# Side-chain replacements in a minibinder against glutaredoxin

The target was a glutaredoxin from the bacterial candidate phyla.

Target sequence: MADSGKIRVTIYRFTGKQGFFTIPERYCEECDLTIAVTRDVLQELNESRFELVIKPWFLYFWEPLWRGGWHAPIVTINGRIFSQGVVPKKDEIKTALAAAQRALEIISV

Starting binder sequence: NERRYRDYRFQDYMFIANLIYLRIEFGGDDLDFDATRAELERAYEAAKNDPVFDDDMRAMLEENFQKLLAYLRAKQ

Every structure and binding outcome described here was predicted by computation rather than measured.

## 1. L68A

The L68A variant was predicted to be far less able to bind than the starting design, which served as the reference. Leu68, in the binder's third helix, had rested against target Phe20. With alanine, no reliable binding arrangement emerged, suggesting that a methyl group was too short to cover that ring.

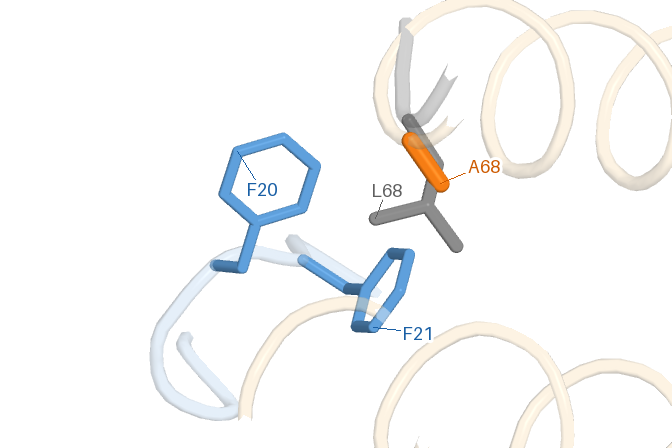
L68A is overlaid on the reference pose, with the old side chain gray, the new one orange, and target Phe20 and Phe21 blue. Only one of the repeated predictions is pictured each time, with dashes for its possible hydrogen bonds; the text follows the consensus of the predictions, so the two can differ.

## 2. R4W/N18P

Versus the reference, R4W/N18P was predicted to bind far worse. In the binder's first helix, Arg4 had touched target Val86, while Asn18 had lain against target Phe58 and hydrogen-bonded to its backbone. The variant could not be placed with confidence. Proline cannot donate that bond and tends to break helices, although its effect was not separated from that of tryptophan.

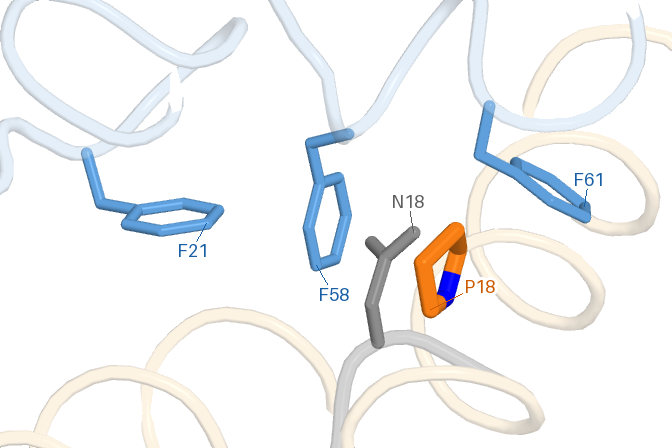
N18P is shown with target Phe21, Phe58 and Phe61.

## 3. L68Q

Carrying L68Q, the modelled complex appeared far less stable than the reference. No dependable pose remained. Glutamine has the length that alanine lacks but ends in a polar amide, so the value of binder Leu68 beside target Phe20 probably lay in its nonpolar, branched shape as well as its reach.

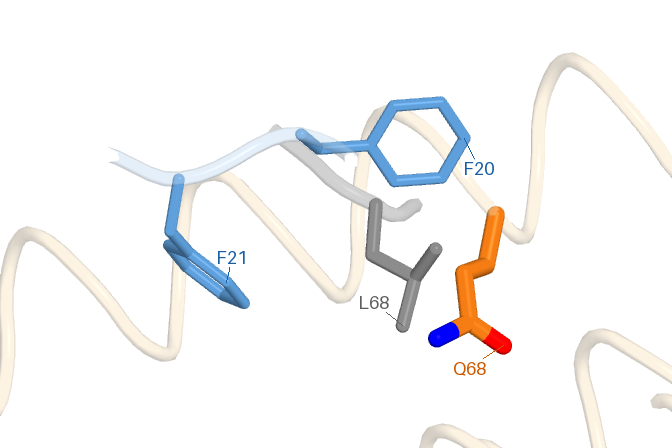
L68Q is shown with target Phe20 and Phe21.

## 4. F10Y/L22F/L68E

Predicted binding by the F10Y/L22F/L68E variant trailed that of the reference. Binder Tyr10 kept the contacts with target Phe14 and Tyr27, and Phe22 reached target Leu59 as well as Phe61. Glu68 still met target Phe20, so a polar residue there did not always abolish the pose.

Binder Asn18 gained contact with target Phe61, but Ala17 and Tyr21 lost target Phe21, and Met60 lost target Ile23. This thinner nonpolar packing may have outweighed the gains.

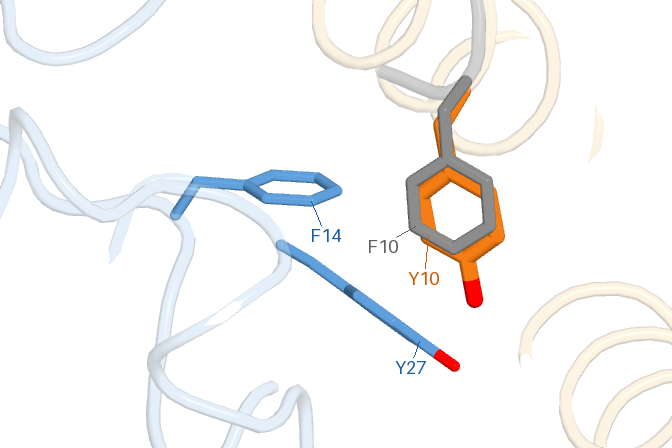
F10Y is shown with target Phe14 and Tyr27.

## 5. Y8T/L68W/Y71V

Bearing Y8T/L68W/Y71V, the binder was expected to bind much less strongly. Its Tyr8 had lain against target His71 and Gly85, hydrogen-bonding to the glycine backbone, while its Leu68 and Tyr71 had shared target Phe20. Shortening both tyrosines and enlarging the leucine may have disturbed both patches, and no trustworthy placement was found.

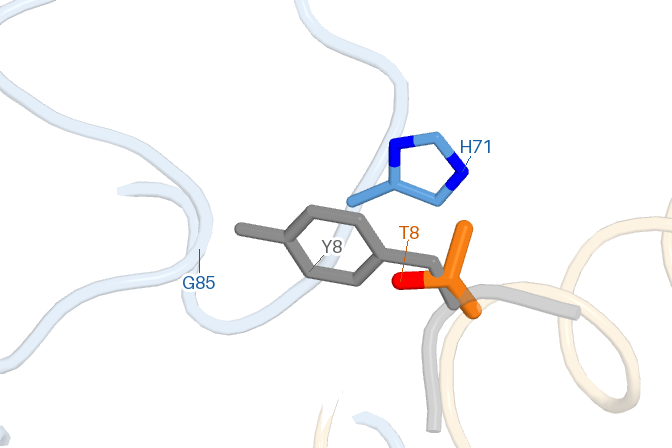
Y8T is shown with target His71 and Gly85.

## 6. F10W/Q11R

For the F10W/Q11R variant, the computed strength of binding shrank sharply. Binder Phe10 had contacted target Phe14 and Tyr27. Its neighbour Gln11 had fitted against target Phe14 and His71 and hydrogen-bonded to the backbone of Ala72. The larger replacements perhaps overfilled this region, but the pose was too uncertain to tell.

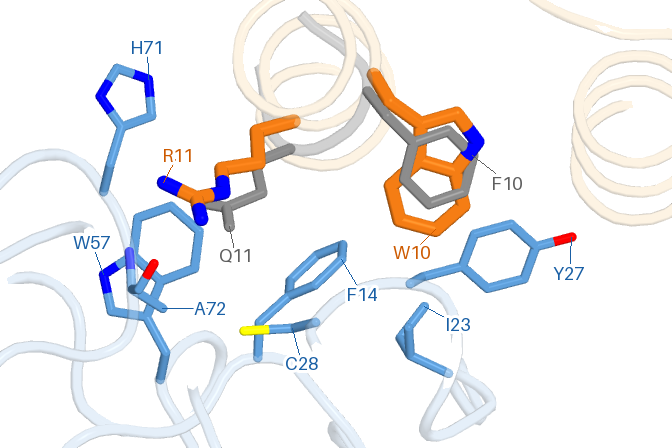
F10W/Q11R is overlaid on the reference pose near target Phe14, Tyr27, His71 and Ala72.

## 7. D12E/Y71H

The D12E/Y71H variant was predicted to leave the binder far less able to bind. Binder Asp12 had hydrogen-bonded to target His71, and binder Tyr71 had leaned on target Phe20. An extra methylene could have misaligned the bond, and a smaller, more polar ring could have weakened the packing. Without a credible pose, neither explanation could be checked.

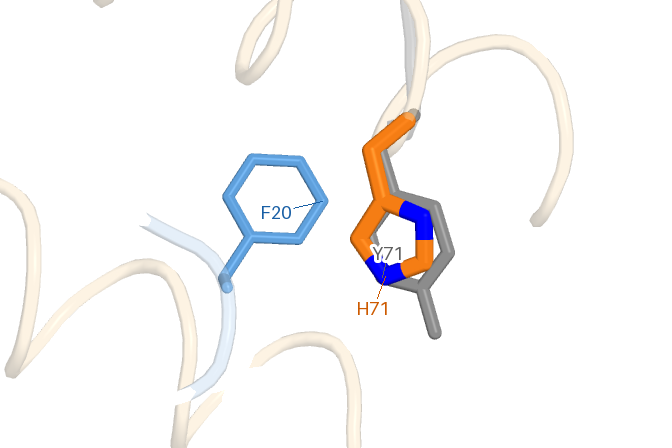
Y71H is overlaid on the reference pose beside target Phe20.

## 8. F15M

Versus the reference, still the starting design, F15M was predicted to bind better. In the binder's first helix, Phe15 had touched target Trp57 and Phe61. Methionine kept both and added Phe58 and Trp70, probably because a flexible nonpolar chain could settle among these rings more fully than a rigid phenyl group. This variant became the reference.

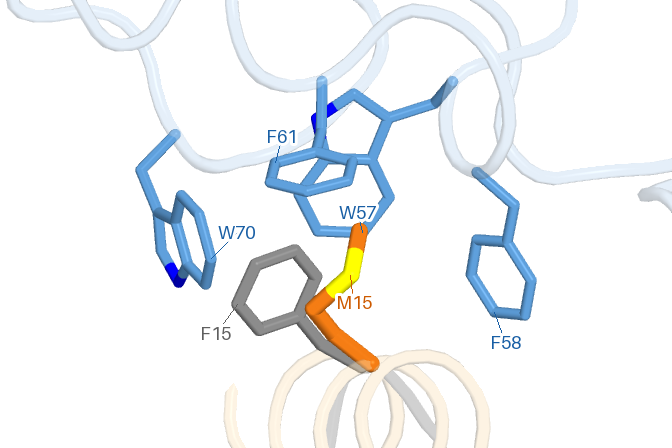
F15M is shown with target Trp57, Phe58, Phe61 and Trp70.

## 9. R4S/Q11Y/M15L

Carrying R4S/Q11Y/M15L, the modelled complex appeared far less stable than the reference. Its geometry was left unresolved. Binder Arg4 had only grazed target Gly85 and Val86, making the other replacements likelier causes. Tyrosine removed the amide that had bonded to target Ala72, and branched leucine may have fitted the aromatic cluster less well than methionine.

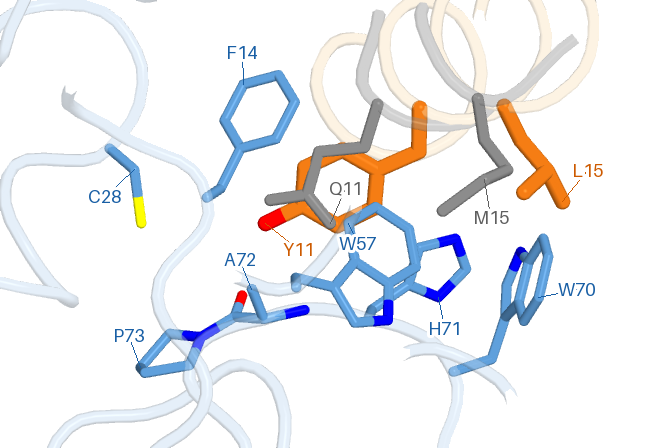
Q11Y/M15L is overlaid on the reference pose near target Phe14, Trp57, Trp70, His71 and Ala72.

## 10. L19F/D30N/N64S

Predicted binding by the L19F/D30N/N64S variant surpassed that of the reference. Binder Phe19 retained target Phe61 and added Trp70, Ser64 touched target Phe21 as asparagine had, and loop residue 30 made no lasting contact in either form.

Elsewhere, binder Met14 gained packing with target Ile23, Asp56 with target Tyr27, and Lys67 formed a hydrogen bond to the backbone of target Phe20. This suggested closer seating, though no single replacement could be credited. All three were carried into the new reference.

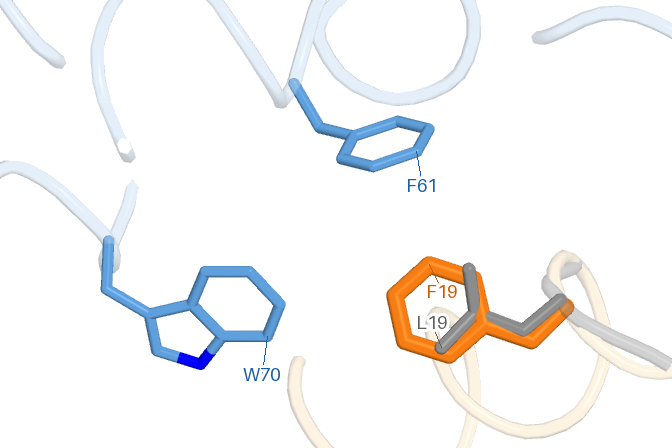
L19F is shown with target Phe61 and Trp70.

## 11. F19L/G27A

Bearing F19L/G27A, the binder was expected to bind more strongly, and it became the reference. The restored Leu19 kept target Phe61 but gave up Trp70, while binder residue 27 had no persistent contact before or after. The contacts therefore did not explain the gain. Alanine favors helices more than glycine does and may have steadied the first helix.

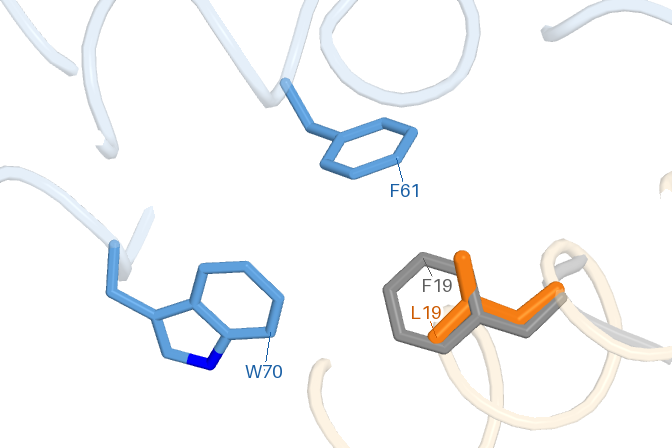
F19L is shown with target Phe61 and Trp70.

## 12. D7M/M15F/S64N

For the D7M/M15F/S64N variant, the computed strength of binding shrank. Binder Met7 removed a negative charge near target Glu30 and packed against that residue and Cys28, while Asn64 still met target Phe21. However, Phe15 lost target Phe58 and Trp70.

Binder Gln11 traded packing with target Trp57 for Ala72, and Met14 gained target Phe58. Asp12 lost a hydrogen bond to target Trp70, and Asp56 its packing with target Tyr27. These losses apparently outweighed any relief of charge repulsion.

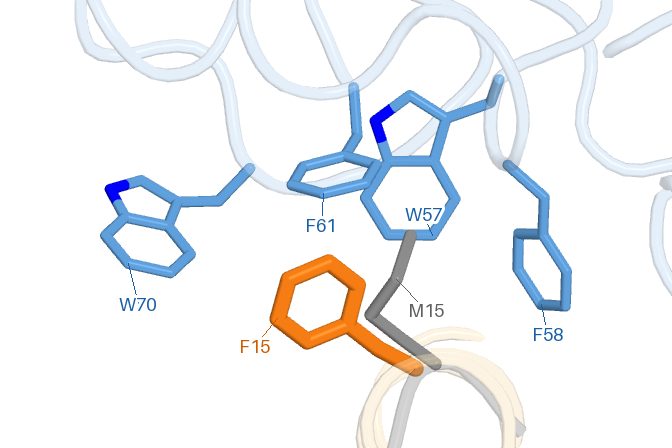
M15F is shown with target Trp57, Phe58, Phe61 and Trp70.

## 13. M15F/K48L/S64N

The M15F/K48L/S64N variant was predicted to be far less able to bind than the reference. It shared two reversions with variant 12 and lost the same contacts, supporting the value of binder Met15, Ser64 or both. Residue 48, in the binder's second helix, had no consistent contact as lysine or leucine. The larger drop might have reflected either K48L or the absence of Met7.

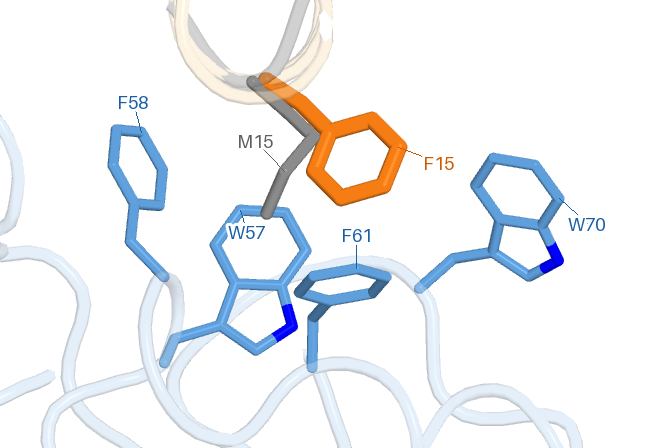
M15F is shown among target Trp57, Phe58, Phe61 and Trp70.

## 14. D7E/F10L

Versus the reference, D7E/F10L was predicted to bind far worse. Binder Glu7 reached target Tyr27 but kept a negative charge near Glu30, and Leu10 still touched target Phe14 and Tyr27.

New contacts included a salt bridge from binder Arg4 to target Glu30. However, the third helix lost the packing of Asp56 with target Tyr27 and of Met60 with target Pro24, along with the bond from Lys67 to target Phe20. Removing the ring or lengthening the acid may have shifted how that helix sat.

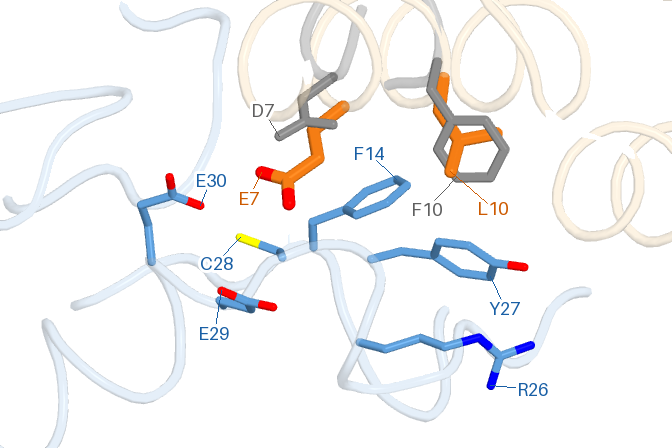
D7E/F10L is shown with target Phe14, Tyr27 and Glu30.

## 15. D29E/S64Q

Carrying D29E/S64Q, the modelled complex appeared about as stable as the reference, which was retained. Binder loop residue 29 made no regular contact either way, and Gln64 met target Phe21 as serine had. Added packing elsewhere, with target Ala72, Phe58 and Phe21, brought no evident benefit. Binder position 64 thus did not seem to require a small residue.

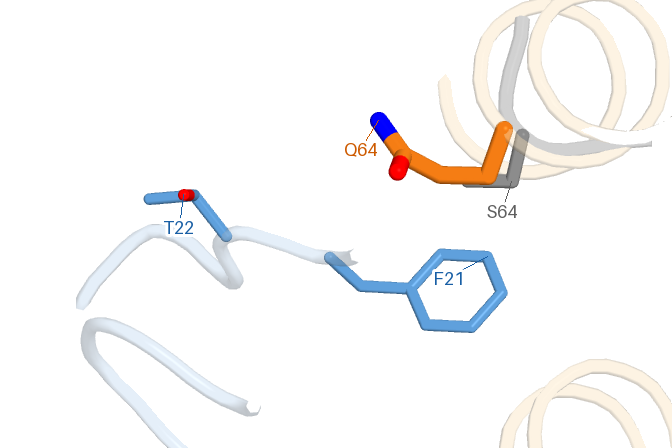
S64Q is shown with target Phe21 and Thr22.

## 16. L22V

Predicted binding by the L22V variant resembled that of the reference, and the replacement was not kept. Binder Leu22 had only brushed target Phe61. The shorter valine lost that marginal contact, while binder Met14 gained one with target Phe58, suggesting that position 22 contributed little.

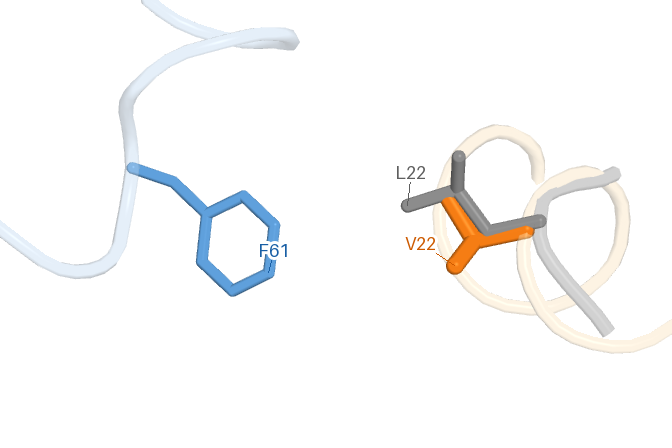
L22V is shown with target Phe61.

## What the predictions favor

The best design was variant 11, which differed from the start by F15M/G27A/D30N/N64S. It was predicted to bind far better than the starting design, with a confidently modelled interface.

Final binder sequence: NERRYRDYRFQDYMMIANLIYLRIEFAGDNLDFDATRAELERAYEAAKNDPVFDDDMRAMLEESFQKLLAYLRAKQ

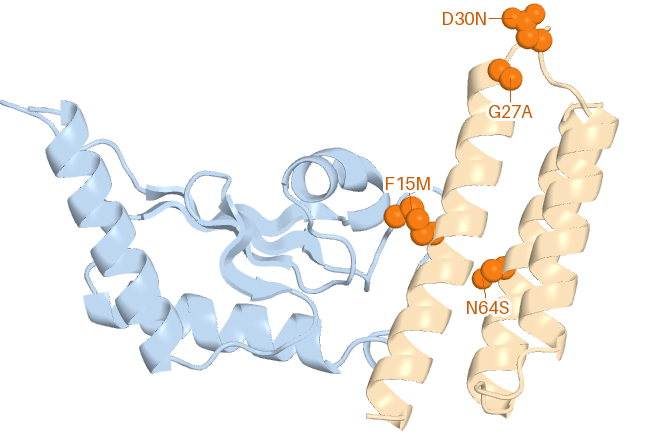
The final complex is shown with the target pale blue, the binder pale orange, and side chains that differ from the start as orange spheres.

The predictions favored nonpolar side chains fitted to the target's aromatic rings. In the binder's first helix, the clearest preference was flexible Met15 against target Trp57, Phe58, Phe61 and Trp70, with binder Phe10, Met14 and Leu19 extending the nonpolar face. In the third helix, leucine was preferred at position 68, where it joined Lys67 and Tyr71 around target Phe20, while Met57 and Met60 covered target Tyr27.

The favored design also kept polar anchors. Binder Tyr8, Gln11 and Asn18 bonded to the target backbone, Asp12 bonded to target Trp70 and His71, and Arg3 and Asp56 formed salt bridges with target Glu30 and Arg26, respectively. Binder positions 22, 29 and 64 showed some tolerance.

The predictions argued against alanine or glutamine at binder position 68 and against restoring phenylalanine at 15. Less certainly, because they came from combined replacements, they also disfavored proline at 18, bulky residues at 11, replacing Phe10, lengthening Asp12, and shrinking Tyr8 or Tyr71.